Student: The target is a DUF3221 domain-containing protein from Paenibacillus: MSKIMMWLFVLLAWIAGPPSPDRAAEERWDVKEGYVVAKEDGRVLAVRDKVPDRHTPLNRILEEAMPNAIWLTVSPADYHAVEIRDHIGISIPNGAINQSYPAQAAADVKKLNSP

The starting nanobody is: QVQLQESGGGLVQPGGSLRLSCAASGFTFSDYWMYWVRQAPEKGLEWVSTIFPSGSKTYYKDSVKGRFTVSRDNAKNTLYLQMNSLKPEDAAQYYCAKAYGPIPVGINEGGSGFYRGQGTQVTVSS

Predicted starting complex, target first:
Amino acid sequence: MSKIMMWLFVLLAWIAGPPSPDRAAEERWDVKEGYVVAKEDGRVLAVRDKVPDRHTPLNRILEEAMPNAIWLTVSPADYHAVEIRDHIGISIPNGAINQSYPAQAAADVKKLNSP
Amino acid sequence: QVQLQESGGGLVQPGGSLRLSCAASGFTFSDYWMYWVRQAPEKGLEWVSTIFPSGSKTYYKDSVKGRFTVSRDNAKNTLYLQMNSLKPEDAAQYYCAKAYGPIPVGINEGGSGFYRGQGTQVTVSS
């Protein structure tokens, strides 16, 4: 490996650096699909990525899912049609999402078939 | 009954600092996710930060990240917000907030689904 190539590699590593966690999280979830992790009072809590261990406590799920968790206020029919661990389709009218953690929006949801 | 009482607001110049406090009672404070939210005149409620029950994890609205620090003292049932490098857009009534149950909530502009106190006013002016 030549001196010039090693110098350029070191320089690029210093300039680029690893992305910060906040910058990596800027790859935004489009909130068109997710996985149900909780239900309460006409609301469905969804995360972007499937939780592989069915016994993971909810607080741990939410810690690891940040920033990709959202409470969805849904119709009674949609609420009863989905269950915890379901893969769901999500439709948010006008894309109206309240930023928080978890986020919040009114939505229609439906259970999806297997991937 | 759940009580949340905010304090520490005031008038500060741009670039200044304030430390808000929230005294909590009527629930097991250490079991709950806690939040700071704010409301400017004629605007909806806006999420500022979330803190994990143990205090080990914190989350911030992008525009305050690096300037604000949320913390809690579970032995004193108190939530804090250290606000540095204050800007005119930070002027608002600030509230601490708690969900009805131990599951964390989403913050909406209407303020439903959580308890909050009376708030404390932060004013930033040159």
């Amino acid at each position: 490996m030549s001196k010039i190539m090693m110098w350029l590699f070191v320089l690029l590593a210093w300039i680029a650096g690893p992305p910060s966690p906040d910058r990596a999280a800027e790859e935004r979830w489009d909130v068109k699909e997710g996985y149900v992790v909780a239900k309460e009072d006409g609301r469905v809590l969804a995360v972007r990525d499937k939780v592989p261990d069915r016994h993971t406590p909810l607080n741990r799920i939410l810690e690891e899912a940040m920033p990709n968790a959202i409470w969805l206020t849904v119709s009674p029919a949609d609420y009863h049609a989905v269950e915890i661990r379901d893969h769901i389709g999500i439709s948010i009218p006008n894309g109206a999402i309240n930023q928080s953690y978890p986020a919040q929006a009114a939505a229609d949801v439906k259970k999806l078939n297997s991937p | 009954q759940v009580q949340l009482q905010e304090s520490g607001g005031g008038l500060v110049q741009p670039g200044g600092s304030l430390r808000l406090s929230c005294a909590a009672s009527g629930f097991t404070f250490s079991d709950y996710w806690m939040y700071w939210v704010r409301q400017a005149p004629e605007k909806g409620l806006e999420w500022v930060s979330t803190i994990f029950p143990s205090g080990s994890k914190t989350y911030y609205k992008d525009s305050v990240k690096g300037r604000f620090t949320v913390s809690r003292d579970n032995a004193k049932n108190t939530l804090y917000l250290q606000m540095n490098s204050l800007k005119p857009e930070d002027a608002a009534q600030y509230y601490c907030a708690k969900a009805y149950g131990p599951i964390p909530v989403g913050i909406n502009e209407g303020g439903s689904g959580f308890y909050r106190g009376q708030g404390t006013q932060v004013t930033v002016s040159s």

Tutor: All structures and mutation effects here are inferred from computational predictions, not measured.

Student: Numbering each chain sequentially, what does N108G in the binder's CDR3 do?

Tutor: Computed binding goes down. N108 only grazes target N98 and Q104, and the variant has no reliable pose, so contacts explain little. Glycine may make the loop too flexible.

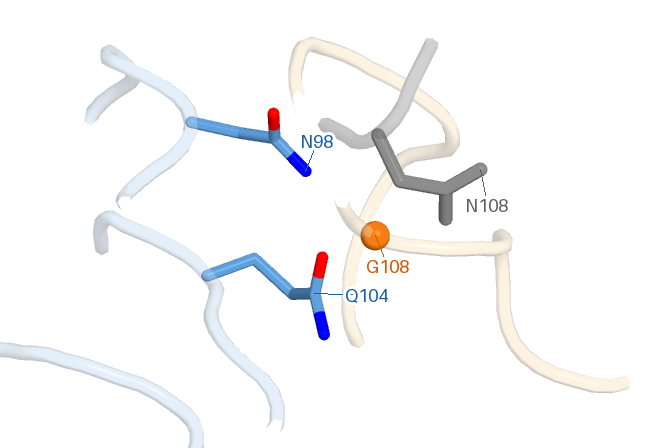
N108G overlaid on the parent's pose, with the old side chain gray, the new residue orange, and target N98 and Q104 blue. Each close-up shows one of several predicted models, with close polar atoms joined by dashes; the description keeps to bonds found in a majority of the models.

Student: What about P53D in CDR2 with I107V in CDR3?

Tutor: Computed binding stays about level. P53 brushes target N59, whereas aspartate puts a negative charge near target E63. I107 packs against target S100 and hydrogen-bonds to it through the backbone, while valine just reaches target Q104. Binder W33 loses its hydrogen bond to target N59, but binder D62 gains one to target Q99, perhaps compensating.

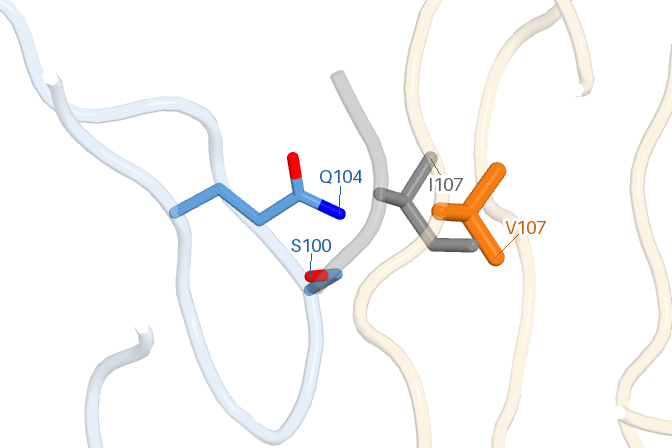
I107V with target S100 and Q104.

Student: And S112G in CDR3?

Tutor: There is no real change in computed binding. Neither residue touches the target consistently, although binder T50 loses a hydrogen bond to the backbone of target Y101.

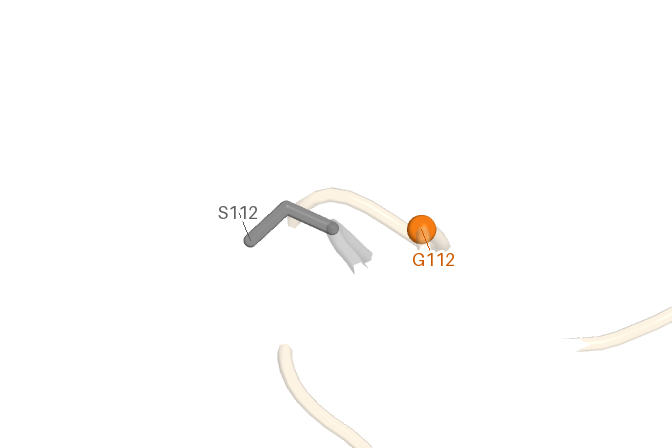
S112G, with no target residue close enough to draw.

Student: How does W33H in CDR1 with Y59V in CDR2 fare?

Tutor: That pair takes computed binding down. W33 hydrogen-bonds to target N59 and lies against it and L62, while binder Y59 rests on target M66 and Y101. The variant cannot be placed confidently. Smaller side chains probably cover this largely hydrophobic patch less well, but neither mutation can be blamed alone.

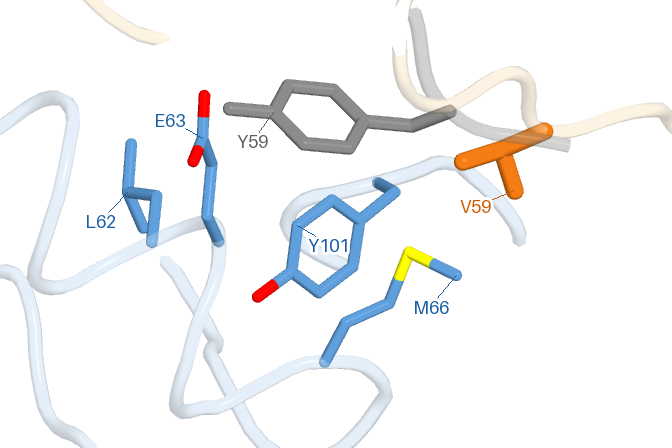
Y59V with target L62, E63, M66 and Y101.

Student: What happens with G106L in CDR3?

Tutor: Computed binding holds roughly steady. G106 lightly touches target W71, S100, P102, A103 and Q104. With leucine the pose shifts, leaving just a brush with Q104, and binder D62 gains a hydrogen bond to target Q99. The starting design remains the parent sequence.

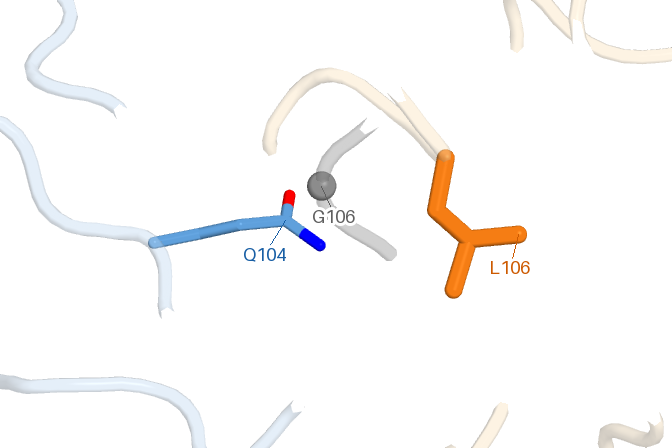
G106L with target Q104, the old binder overlaid on the new pose.

Student: And P104D, in the same loop?

Tutor: Computed binding goes down sharply. P104 nestles against target L62 and P102 and makes a backbone hydrogen bond to target W71. No dependable pose emerges with aspartate. It likely brings charge into a nonpolar spot while removing proline's restraint on the loop.

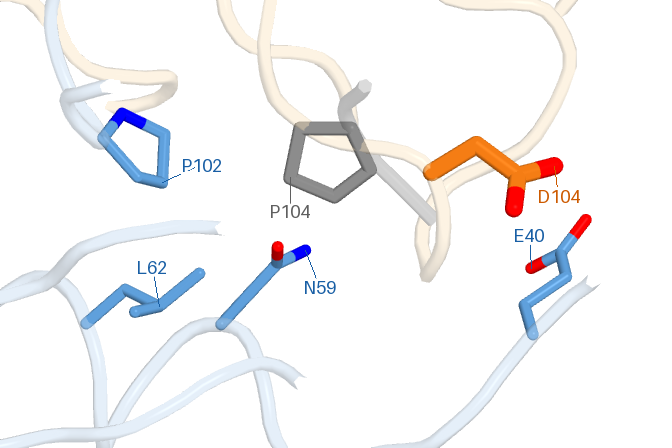
P104D with target E40, N59, L62 and P102.

Student: What does T50S in CDR2 do?

Tutor: It sends computed binding far down. T50 hydrogen-bonds to the backbone of target Y101, and the variant's placement is uncertain. Serine keeps a hydroxyl, so threonine's methyl group may matter for filling space or orienting the side chain.

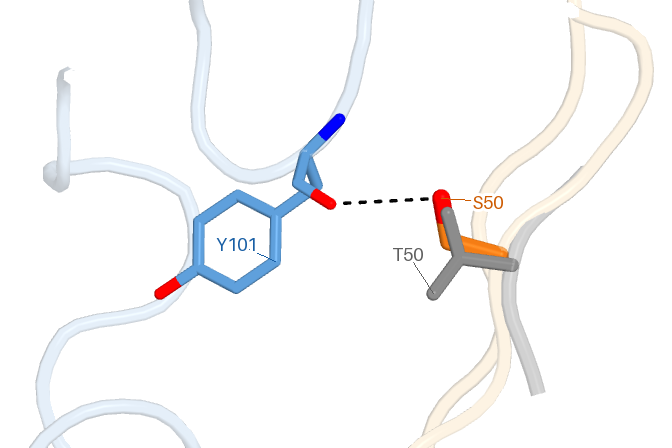
T50S with target Y101.

Student: How about P102K in the binder's CDR3?

Tutor: Computed binding goes up, and this variant becomes the parent sequence. The proline has no lasting target contact, and lysine only skims target N59. Binder D62 gains its hydrogen bond to target Q99, but that also appears in variants that make no difference, so the contacts do not fully explain the gain.

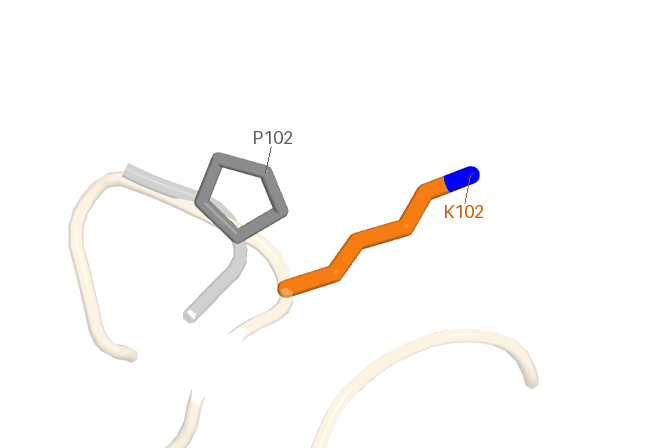
P102K, with no target residue near enough to show.

Student: From there, what do Y59W and P104L do together?

Tutor: Computed binding goes down a long way. In the parent sequence, Y59 sits against target M66, P67 and Y101, and P104 still meets target L62, P102 and W71. The variant yields no trustworthy pose. Both replacements are hydrophobic but bulkier, suggesting that shape matters, though their effects cannot be separated.

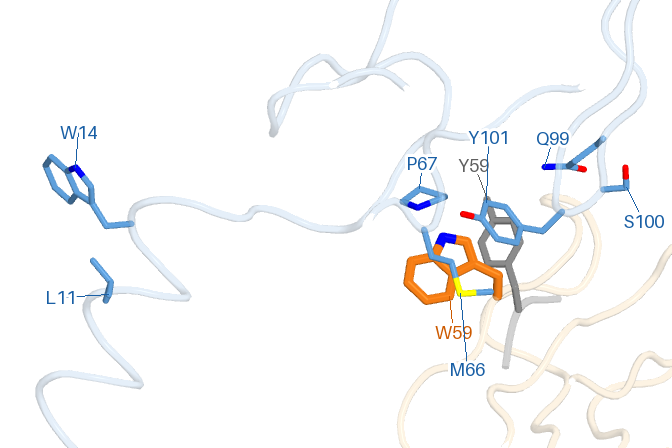
Y59W with target L11, W14, M66, P67, Q99, S100 and Y101.

Student: And W33N by itself?

Tutor: Computed binding drops steeply. W33 hydrogen-bonds to target N59 and packs against target L62 and Y101, whereas asparagine hardly reaches N59. Hydrogen bonds from binder S56 and K57 to target E63 vanish, as does that from binder D62 to target Q99. Binder F52 picks up packing against L62 and Y101, but apparently cannot replace tryptophan's broad ring.

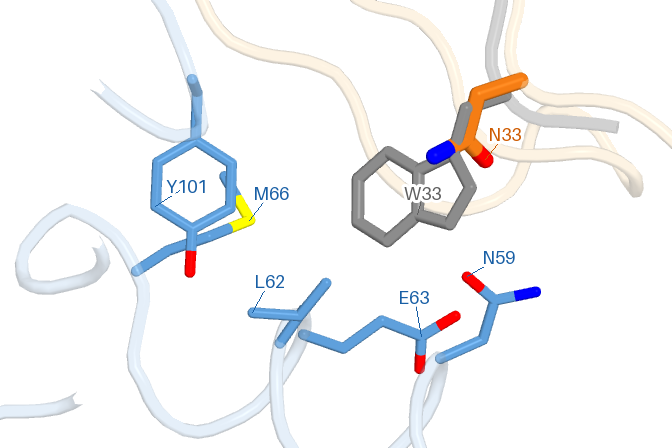
W33N with target N59, L62, E63, M66 and Y101.

Student: What does G106L do now that the binder carries K102?

Tutor: Here computed binding goes down heavily. Where glycine makes only light contact, leucine presses against target R43, W71 and Q104, and binder I107 loses its backbone hydrogen bond and packing with target S100. The bulk may dislodge that neighbor. The earlier shift in pose may have made room for leucine, so tolerance in one background need not transfer to another.

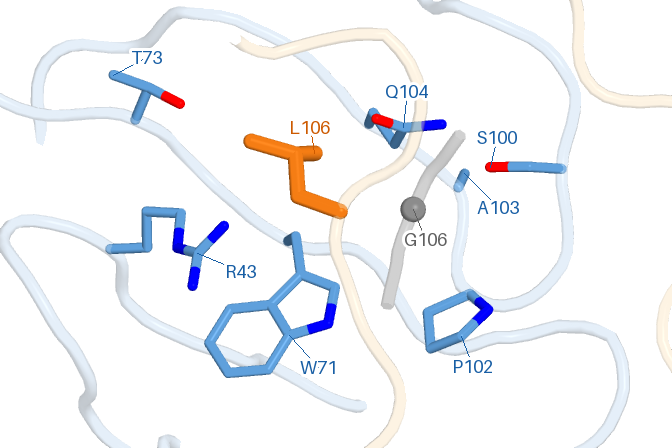
G106L with target R43, W71, T73, S100, P102, A103 and Q104.

Student: What about T50L?

Tutor: Computed binding goes down. T50 packs against target Y101 and hydrogen-bonds to its backbone. Leucine keeps the packing and adds target M66, while binder Y35 takes over the bond. Despite other new contacts, binder S56 and K57 lose their hydrogen bonds to target E63, so the larger side chain may unsettle CDR2. Alongside T50S, this suggests threonine's size suits the site.

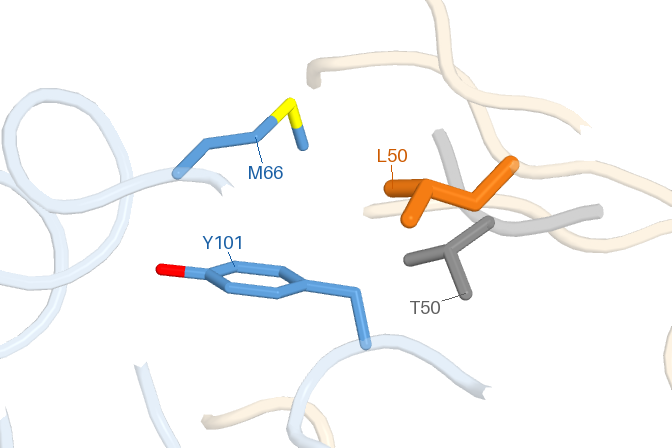
T50L with target M66 and Y101.

Student: And F52R in CDR2?

Tutor: Computed binding falls a great deal. F52 lies against target E63, and although arginine could in principle form a salt bridge there, the variant has no convincing pose. Its long, charged side chain may not fit the space.

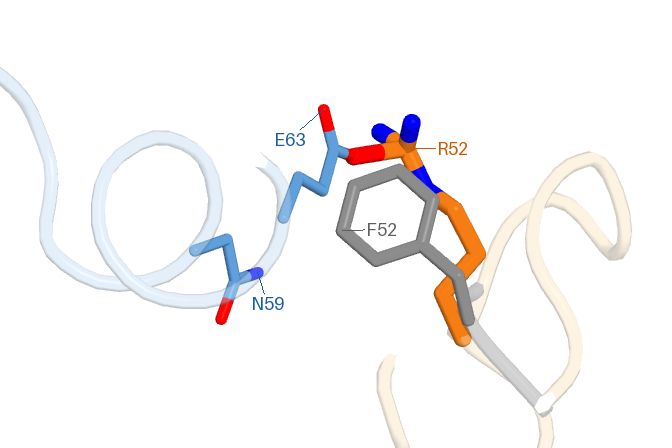
F52R with target N59 and E63.

Student: How does F52N fare with V105P in CDR3?

Tutor: Computed binding goes up greatly, and both mutations join the parent sequence. N52 keeps phenylalanine's packing against target E63 and adds a hydrogen bond to it. V105 only brushes target W71, Y101 and P102, whereas P105 makes backbone hydrogen bonds to target R43 and Q104.

Binder W33 also gains packing against target E63 and M66, and binder Y35 replaces T50 in bonding to the target Y101 backbone, while binder S56 and K57 lose their bonds to E63. A short amide plausibly suits the glutamate, and proline may hold the loop in a bonding shape, but neither mutation can take the credit alone.

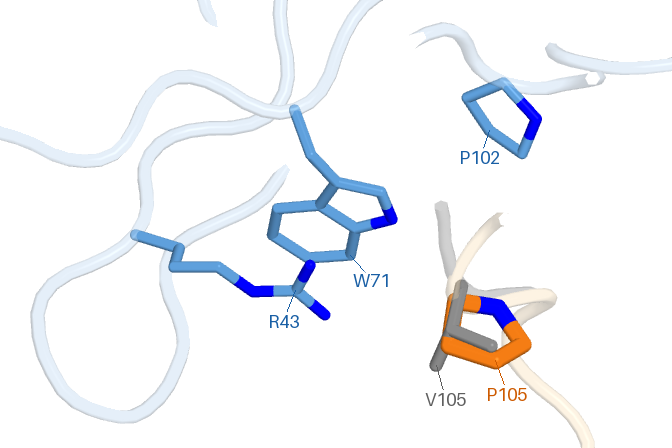
V105P with target R43, W71 and P102.

Student: What does S112G do in this background?

Tutor: Computed binding is essentially unchanged. Again neither serine nor glycine has a steady target contact, and the parent sequence keeps serine.

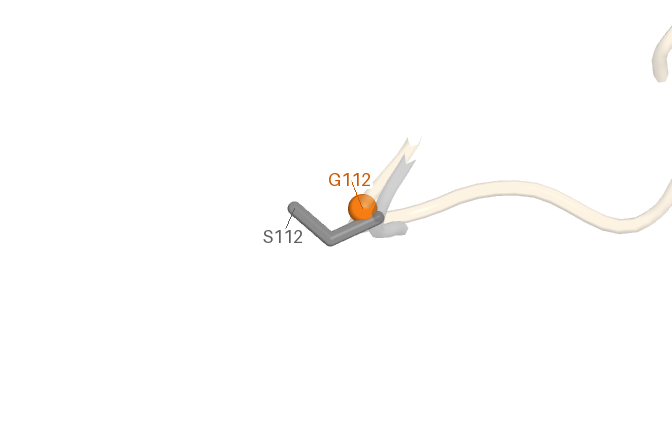
S112G, with no target residue within drawing range.

Student: And P105G with G106T?

Tutor: Together they bring computed binding far down. G105 lacks proline's backbone bonds to target R43 and Q104 and merely grazes target W71. T106 hydrogen-bonds to R43 and packs against all three, while binder I107 switches its backbone bond from target S100 to Q104. Lost rigidity, added bulk or both could be responsible.

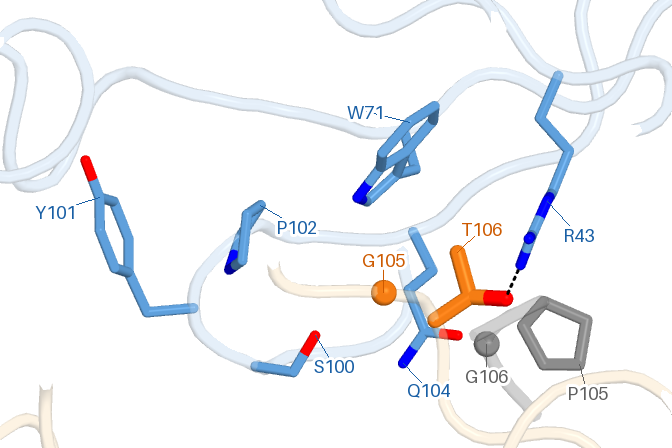
G106T and P105G with target R43, W71, S100, Y101, P102 and Q104.

Student: Which design comes out best overall?

Tutor: The one carrying F52N, P102K and V105P. Its computed binding is far above the start's, and its interface is confidently predicted. Its sequence is: QVQLQESGGGLVQPGGSLRLSCAASGFTFSDYWMYWVRQAPEKGLEWVSTINPSGSKTYYKDSVKGRFTVSRDNAKNTLYLQMNSLKPEDAAQYYCAKAYGKIPPGINEGGSGFYRGQGTQVTVSS

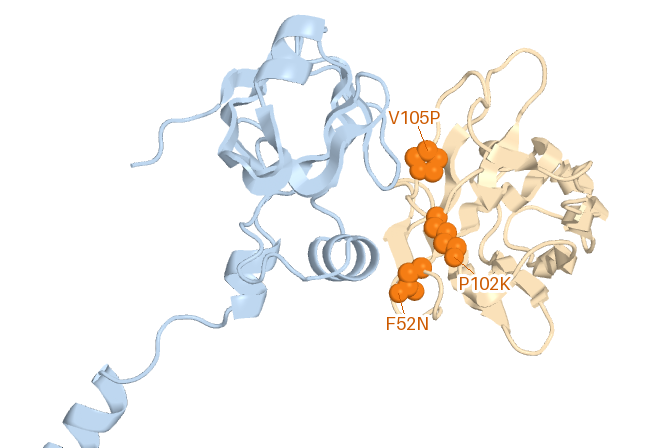
The whole final complex, with the target pale blue, the binder pale orange, and side chains that differ from the start as orange spheres.

Student: So what does this target want from a binder?

Tutor: The predictions favor aromatic cover over target L62, M66 and Y101, supplied by binder W33 and Y59, with W33 also hydrogen-bonding to target N59. Nearby they favor threonine at binder position 50 against target Y101, binder Y35 bonding to that residue's backbone, and, at least alongside P105, a short polar N52 facing target E63.

In CDR3, the favored design sets hydrophobic I103 against target L58 and W71, and P104 against target L62 and P102. Binder P104, P105 and I107 offer backbone hydrogen bonds to target W71, R43, Q104 and S100, with glycine kept at binder position 106. From the framework, W47 rests on target Q99 and S100, while D62 hydrogen-bonds to Q99 and forms a salt bridge with target R28.

On the binder, the predictions argue against shrinking W33, serine or leucine at 50, arginine at 52, aspartate at 104, glycine at 108 and, once K102 is present, bulk at 106. They favor preserving the loop's shape and backbone bonds over simply adding side-chain contacts.